The binder covered a largely helical surface of its target, a DUF4351 domain-containing protein from Cyanophyceae. Along this surface, a stretch rich in isoleucine and glycine led into a region where arginine and glutamate side chains lay among nonpolar ones.

Target sequence: MQQIMRWDMTVLRESPWYQEILQEGVTQGIEQGIEQGIEQGIQQGVARGIEQGIQQGIQQERRGSLERILKLRFSEIPVEISIKIQALTLEQLEELMATALTVNSLDEFTQHLPN

The starting design was an 81-residue minibinder with two helices: SPLSGLPPSAIVALLLATMREASSIAKDFVDREVADVLDGDGDPDDNVRAIAAILRRGMRYVRSVYVKAIDLAVELLREQQ

Backbone model:
């Protein structure tokens, strides 16, 4: 039984690296968010727009992350691959993150893109 | 560093989990800050501006964590090769 070498969510949440990175982001967001007081848009349409905006923003950051991995590992991304990345679902983006980190070439990565 | 001994599969899992947690924290932050704006006295136009700023900060936080986590994961994976 090798509990020291096992990584799961419990171990991840307690790691100093994980907590330090997340804490830095929380501190920055709280300081900036508290200083802007602006009126409530109380309608359900505003609440839905906010939820959609968060989800679309996260999806865009996941696309940017996939592109960053490819740029760091393979230097440049052909425009046709970038176009395909823009069409990926969140589920596909998450699956392709692991692929982008483990493939040995951009051509190998391209084989995992949907047609 | 304690992360240098991790196998590649653990590095990938750590990255993905960090990204998911950052997204969750940003959602919670945005939801809470928007609720505070909506509970206040501001007029509708000022509220729209505040909410947009809150969303932008949430996404800046997500991007900051994603960039740092990706750069570290890529560096760690290169050290394994």
């Amino acid at each position: 039984m090798q509990q020291i070498m096992r990584w799961d969510m419990t171990v991840l949440r307690e790691s100093p690296w994980y907590q330090e990175i997340l804490q830095e982001g929380v501190t920055q967001g709280i300081e900036q968010g508290i200083e802007q007081g602006i009126e409530q848009g109380i309608q359900q349409g505003v609440a839905r727009g906010i939820e959609q905006g968060i989800q679309q923003g996260i999806q865009q950051e996941r696309r940017g992350s996939l592109e960053r991995i490819l740029k760091l590992r393979f230097s440049e991304i052909p425009v046709e691959i970038s176009i395909k990345i823009q069409a990926l679902t969140l589920e596909q983006l998450e699956e392709l993150m692991a692929t982008a980190l483990t493939v040995n070439s951009l051509d190998e990565f391209t084989q995992h893109l949907p047609n | 560093s304690p992360l240098s001994g991790l196998p590649p599969s653990a590095i990938v899992a750590l990255l993905l989990a960090t990204m998911r947690e950052a997204s969750s924290i940003a959602k919670d932050f945005v939801d809470r800050e928007v609720a505070d704006v909506l509970d206040g006295d501001g007029d509708p136009d000022d509220n729209v501006r505040a909410i947009a700023a809150i969303l932008r900060r949430g996404m800046r936080y997500v991007r900051s964590v994603y960039v740092k986590a990706i750069d570290l994961a890529v560096e760690l994976l290169r050290e394994q090769q």

All structures and binding effects described here were predicted by a model, and experiments might show something different. Each variant was made from the best design up to that point, called the reference, and was compared with it. Replacements always refer to the binder.

## Variant 1: p.Lys27Arg

The replacement p.Lys27Arg, in helix 1, was predicted to be neutral. Lysine had rested against target Ile54 and Ile58, and arginine kept both contacts despite a shift in the pose. Both side chains carry a positive charge on a long aliphatic stem, which probably let them cover the isoleucines similarly. The starting design remained the reference.

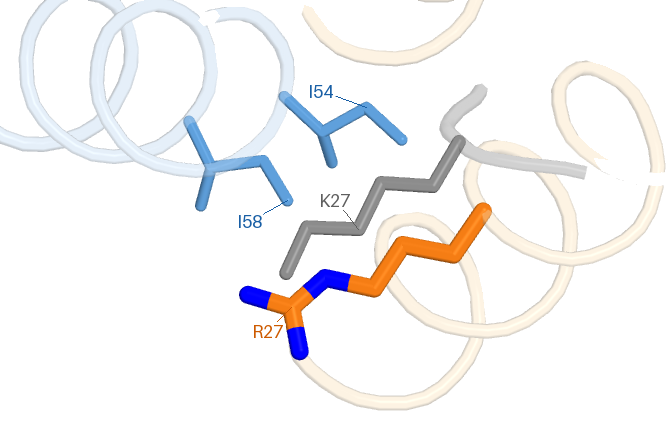
The site of p.Lys27Arg, with the old side chain in gray, the new one in orange, and target Ile54 and Ile58 in blue. In every panel, a dashed line is a polar contact in that particular model; the text goes by what most predictions agree on, which may be fewer bonds.

## Variant 2: p.Ser23Asp

One turn earlier in helix 1, p.Ser23Asp was predicted to boost binding greatly. Serine had touched only target Ile58, whereas aspartate kept that contact and formed a salt bridge with target Arg62. The pose shifted, and binder Leu16 lost contact with target Met97. Pairing a carboxylate with the positively charged guanidinium group apparently outweighed that loss, and this variant became the reference.

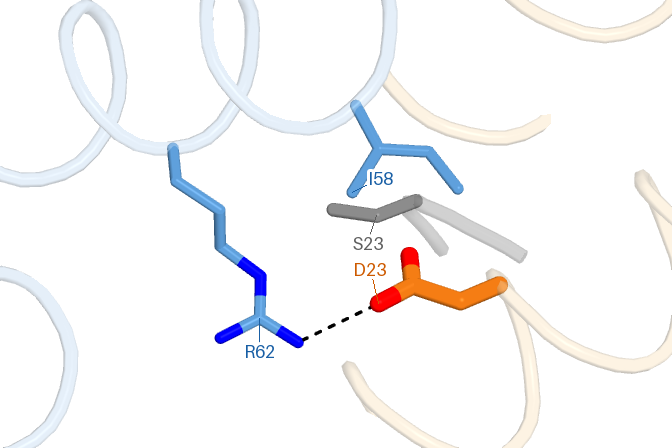
The replacement p.Ser23Asp beside target Ile58 and Arg62.

## Variant 3: p.Met19Tyr

The predicted effect of p.Met19Tyr, also in helix 1, was strongly negative. Methionine had lain against target Arg62 and Met97. Tyrosine reached both and added a hydrogen bond to target Ser65, so the contacts alone did not explain the decline. A rigid aromatic ring may have fitted poorly in a space to which flexible methionine could adapt. Met19 was retained.

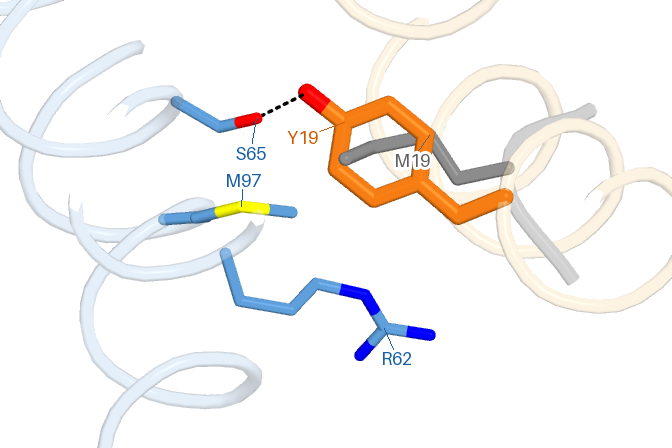
Target Arg62, Ser65 and Met97 around p.Met19Tyr.

## Variant 4: p.Ala69Ile

In helix 2, p.Ala69Ile was predicted to be harmless, though it offered no gain and was not kept. Alanine had touched target Ile21, but the larger isoleucine found no lasting partner. Elsewhere, binder Leu6 met target Trp7. Either the alanine contact mattered little or the new contact offset its loss.

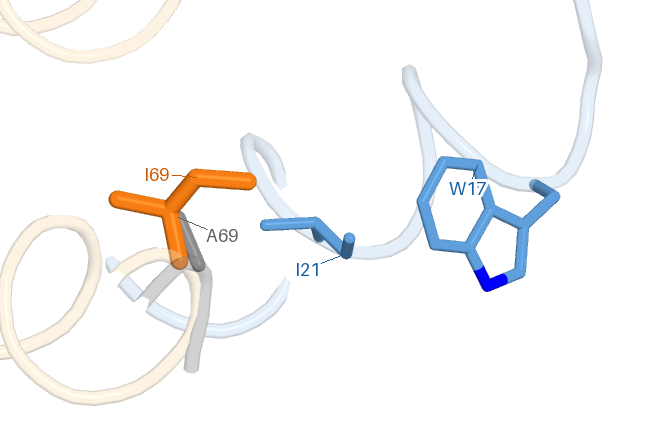
The replacement p.Ala69Ile with target Trp17 and Ile21.

## Variant 5: p.Leu55Gln + p.Tyr66Phe

Together, the helix 2 replacements p.Leu55Gln + p.Tyr66Phe were predicted to be highly deleterious. Leucine had made nonpolar contacts with target Ile42 and Ile54, which glutamine exchanged for a hydrogen bond to the backbone of target Ile50. Phenylalanine stayed against target Glu61 and Arg62 but, lacking the hydroxyl of tyrosine, lost the hydrogen bond to Arg62.

New contacts elsewhere, with target Trp7, Gln28 and Gly29, did not compensate. A polar amide on a nonpolar surface and a missing hydrogen bond were both plausible causes, and this variant could not separate them. Neither replacement was carried forward.

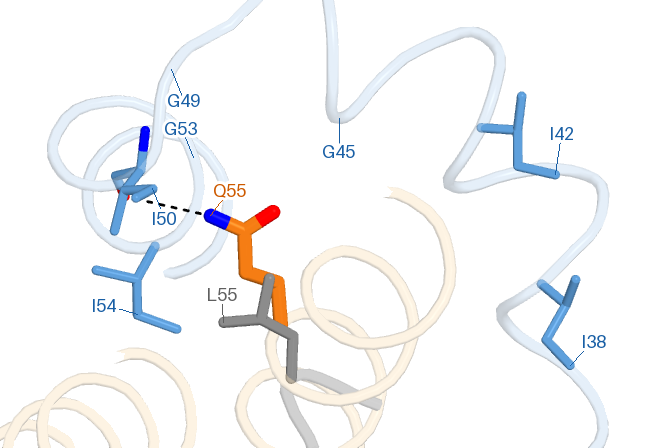
The site of p.Leu55Gln among target residues including Ile42, Ile50 and Ile54.

## Variant 6: p.Lys27Arg + p.Val48Ala

The combination p.Lys27Arg + p.Val48Ala was predicted to be beneficial. Lys27 of the reference had touched only target Ile54, and arginine added a salt bridge with target Glu51. In helix 2, valine had lacked a consistent partner, while alanine just grazed target Val46. Binder Leu3 and Leu72 also gained contacts with target Pro16 and Glu20, respectively.

The salt bridge offered an attractive explanation, but p.Lys27Arg alone had been neutral in the starting design, where it formed no such bridge. The gain could therefore have depended on Ala48, on the earlier arrival of Asp23, or on both. The variant became the reference with both replacements.

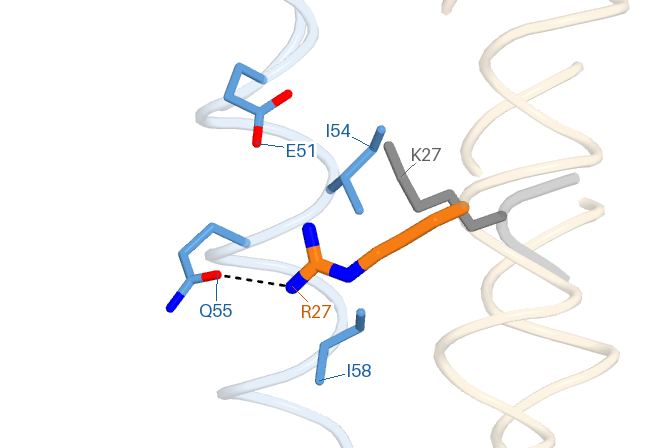
The replacement p.Lys27Arg with target Glu51, Ile54, Gln55 and Ile58.

## Variant 7: p.Pro2Val

In the binder's N-terminal loop, p.Pro2Val had a negligible predicted effect. Proline had leaned on target Pro16, whereas valine made no persistent contact, and binder Lys68 also stopped resting against target Glu24. These contacts seemed to contribute little. The reference was unchanged.

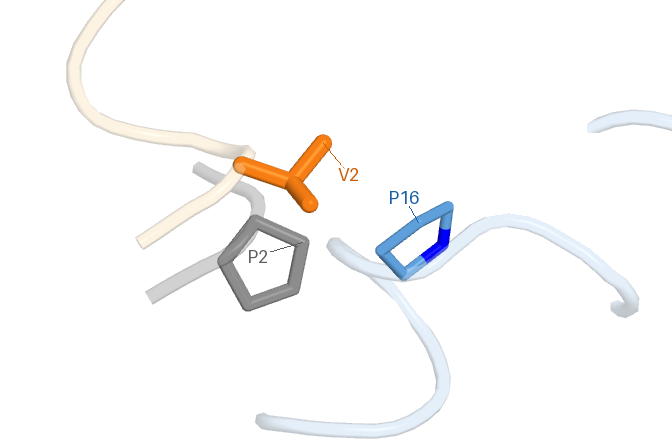
Target Pro16 near the site of p.Pro2Val.

## Variant 8: p.Asp23Ser

The reversion p.Asp23Ser was predicted to diminish binding sharply. Serine still touched target Ile58, but the salt bridge with target Arg62 disappeared and the pose shifted. This mirrored variant 2 in a different background, strengthening the inference that the charge pair helped to position helix 1. Asp23 stayed in the reference.

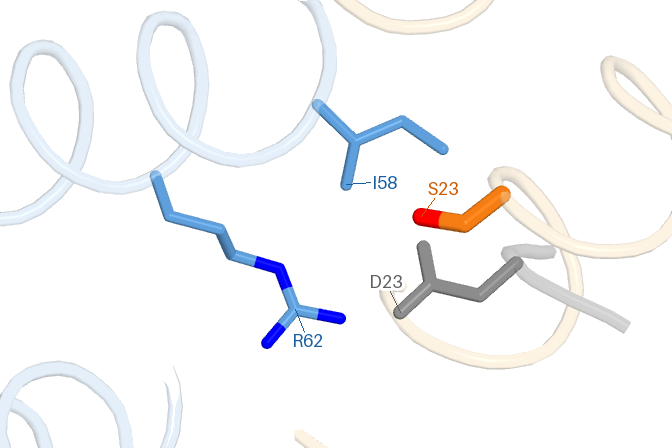
The replacement p.Asp23Ser beside target Ile58 and Arg62.

## Variant 9: p.Arg57Pro + p.Ile70Leu

The pair p.Arg57Pro + p.Ile70Leu, both in helix 2, was predicted to be very harmful. Isoleucine had nestled among target Ser65, Arg68, Ile69 and Met97, of which leucine reached only Arg68 and Ile69. Arginine at position 57 had had no stable partner, while proline met target Tyr18 and Ile21 as the binder took up a different pose.

Proline lacks the backbone amide hydrogen that a regular helix requires and may have distorted helix 2. The poorer fit of leucine could also have been responsible. Both replacements were discarded.

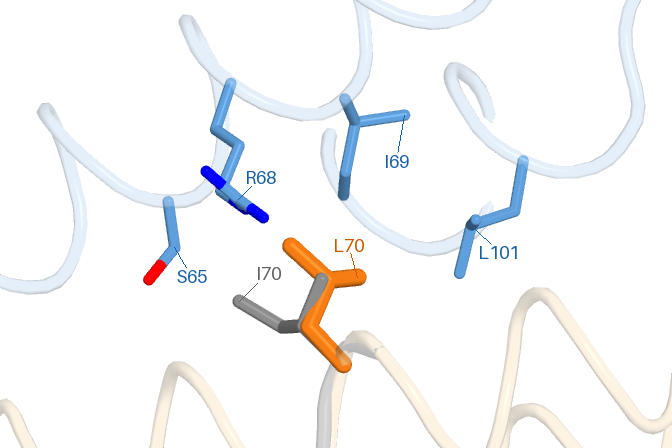
The replacement p.Ile70Leu with target Ser65, Arg68, Ile69 and Leu101, the old binder superimposed on the new pose.

## Variant 10: p.Ile70Met

On its own, p.Ile70Met had a strongly negative predicted effect. Methionine touched the same target residues as isoleucine: Ser65, Arg68, Ile69 and Met97. However, the pose shifted, separating binder Pro2 and Leu3 from target Pro16, and binder Leu14 from target Trp7. The compact, β-branched shape of isoleucine may have seated the helix in a way that other nonpolar side chains could not, a reading also compatible with the leucine of variant 9. Ile70 was retained.

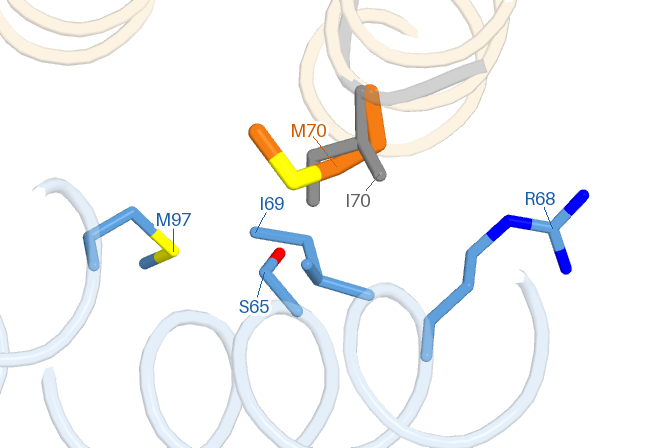
Target Ser65, Arg68, Ile69 and Met97 around p.Ile70Met, with the old binder overlaid on the new pose.

## Variant 11: p.Ala52Gly

The helix 2 replacement p.Ala52Gly was predicted to be neutral. Alanine had only brushed target Ile42 and Val46, and glycine remained in faint contact with Ile42. Although glycine generally destabilizes helices, this methyl group seemed dispensable at the modelled interface. The reference kept alanine.

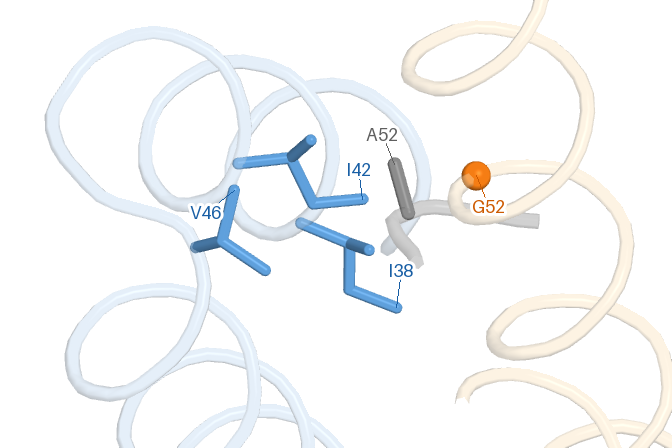
The site of p.Ala52Gly with target Ile38, Ile42 and Val46.

## Variant 12: p.Lys68Ile + p.Ile70Met

Combining p.Lys68Ile + p.Ile70Met in helix 2 was predicted to diminish binding greatly. Lysine had formed a salt bridge with target Glu24, while uncharged isoleucine held no lasting contact. Methionine at position 70 kept target Ser65, Arg68 and Ile69 but lost Met97. The pose shifted, and the binder's N-terminal residues lost contacts with target Pro16 and Trp17.

Because p.Ile70Met had been very harmful alone, it could have accounted for this result, leaving the cost of p.Lys68Ile uncertain. Neither was kept.

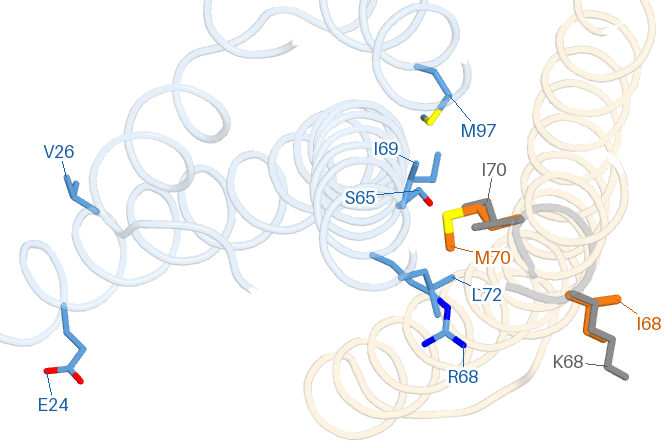
The replacements p.Lys68Ile + p.Ile70Met with target residues including Glu24, Ser65, Arg68, Ile69 and Met97.

## Variant 13: p.Tyr61Gln

Predicted binding was essentially unchanged by p.Tyr61Gln in helix 2. The tyrosine had only skimmed target Tyr18 and Thr27, and glutamine had no regular partner. Binder Ala73 gained a contact with target Trp17 as binder Ala69 lost one with target Ile21. The aromatic ring appeared to add little, and the reference stood.

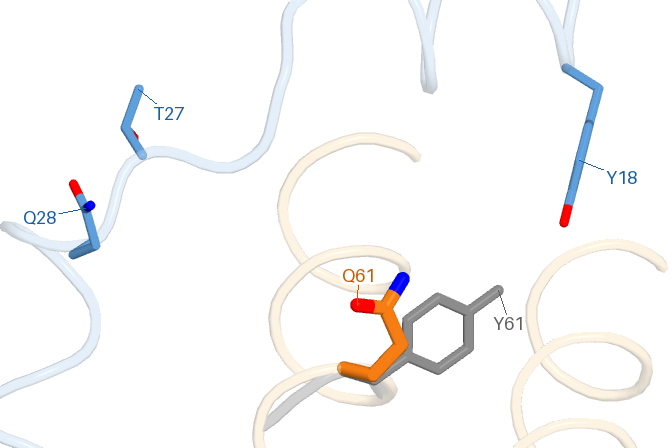
Target Tyr18, Thr27 and Gln28 near p.Tyr61Gln.

## Variant 14: p.Ala17Gln + p.Arg63Val

With one replacement in each helix, p.Ala17Gln + p.Arg63Val was predicted to be deleterious. Position 17 remained marginal, as glutamine lightly touched target Met9 in addition to Leu12. Arginine at position 63 had formed salt bridges with target Glu35 and Glu61. Valine stayed against target Ile38 and Glu61 and reached Ile42, but could not pair with either charge.

Elsewhere, binder Arg56 and Met59 gained contacts, while binder Leu14, Val34 and Val62 lost some. Removing a positive charge from between two glutamates was the likelier cause, although neither replacement was tested alone. The pair was not carried forward.

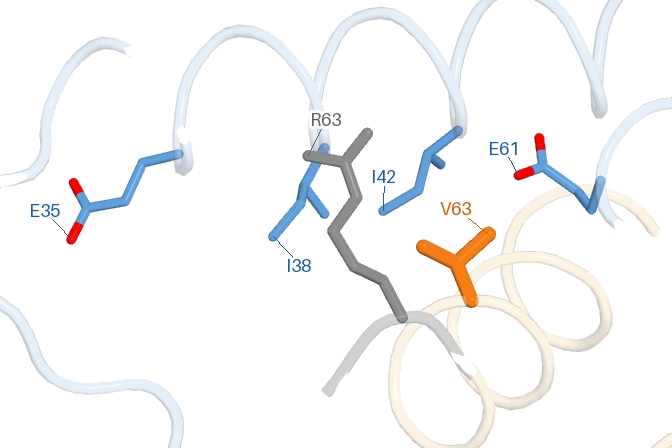
The replacement p.Arg63Val with target Glu35, Ile38, Ile42 and Glu61.

## Variant 15: p.Leu14Met

The helix 1 replacement p.Leu14Met was predicted to be harmless but no better than the reference, which kept leucine. Both side chains lay against target Trp7 and Trp17. These broad aromatic surfaces apparently accepted either of two nonpolar residues of similar size.

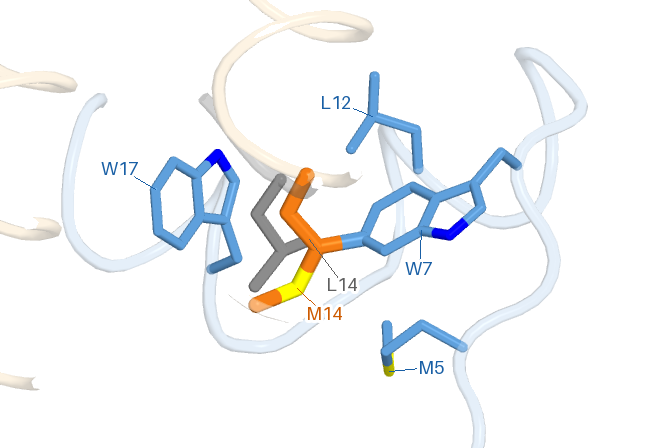
Target Met5, Trp7, Leu12 and Trp17 around p.Leu14Met.

## Variant 16: p.Asp31His

The predicted effect of p.Asp31His, in helix 1, was positive. Aspartate had scarcely reached target Ile54, whereas histidine settled against it and formed a hydrogen bond with target Glu51. Binder Lys68 no longer rested against target Glu24. The imidazole ring probably suited this mixed surface by offering both a flat face and a hydrogen bond donor, and removing a negative charge near Glu51 may also have helped. The variant became the reference.

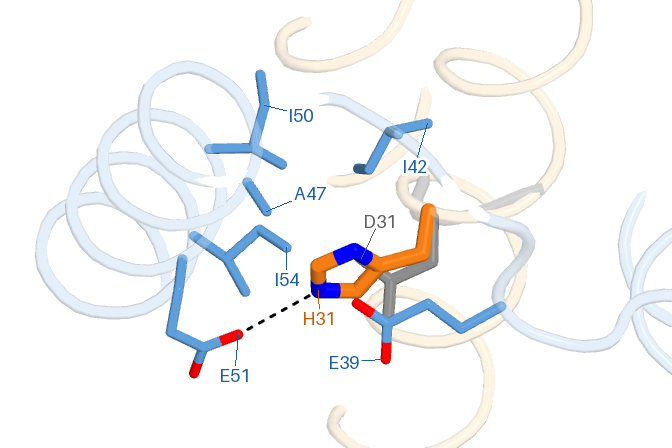
The replacement p.Asp31His with target residues including Ile50, Glu51 and Ile54, the old binder superimposed on the new pose.

## The resulting design

The best design overall carried p.Ser23Asp + p.Lys27Arg + p.Asp31His + p.Val48Ala. It was predicted to bind far better than the starting design, and its interface was modelled with confidence.

Final sequence: SPLSGLPPSAIVALLLATMREADSIARDFVHREVADVLDGDGDPDDNARAIAAILRRGMRYVRSVYVKAIDLAVELLREQQ

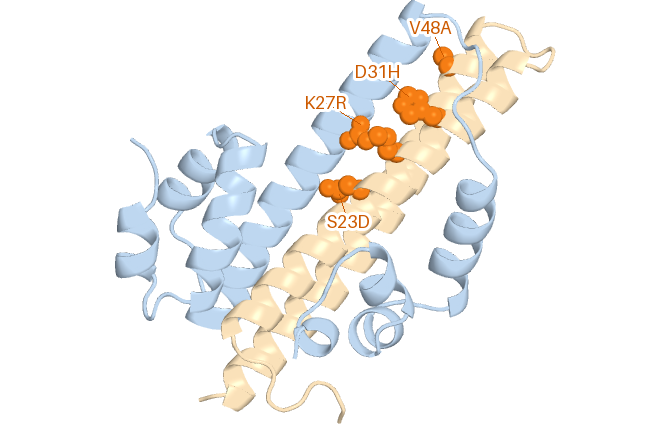
The whole final complex, with the target in pale blue, the binder in pale orange, and side chains that differ from the start as orange spheres.

The predictions favored a binder that covered the target's nonpolar residues while pairing with the charges beside them. In helix 1, the clearest preference was for aspartate at position 23, opposite target Arg62. Flexible Met19 suited the space by target Arg62 and Met97, and His31 supplied a hydrogen bonding ring beside target Glu51 and Ile54. Arg27 engaged the same two residues, although its benefit appeared only in a variant that also introduced Ala48.

In helix 2, the predictions favored β-branched Ile70 against target Ser65, Arg68, Ile69 and Met97. Paired replacements gave less direct support for nonpolar Leu55 on target Ile54, positively charged Arg63 near target Glu61, and Tyr66 with its hydrogen bond to target Arg62. Binder positions 2, 14, 52, 61 and 69 tolerated the replacements tried. The changes to avoid, according to the predictions, were loss of the negative charge at position 23, tyrosine at 19, methionine at 70 and, less certainly, leucine at 70 or proline within helix 2.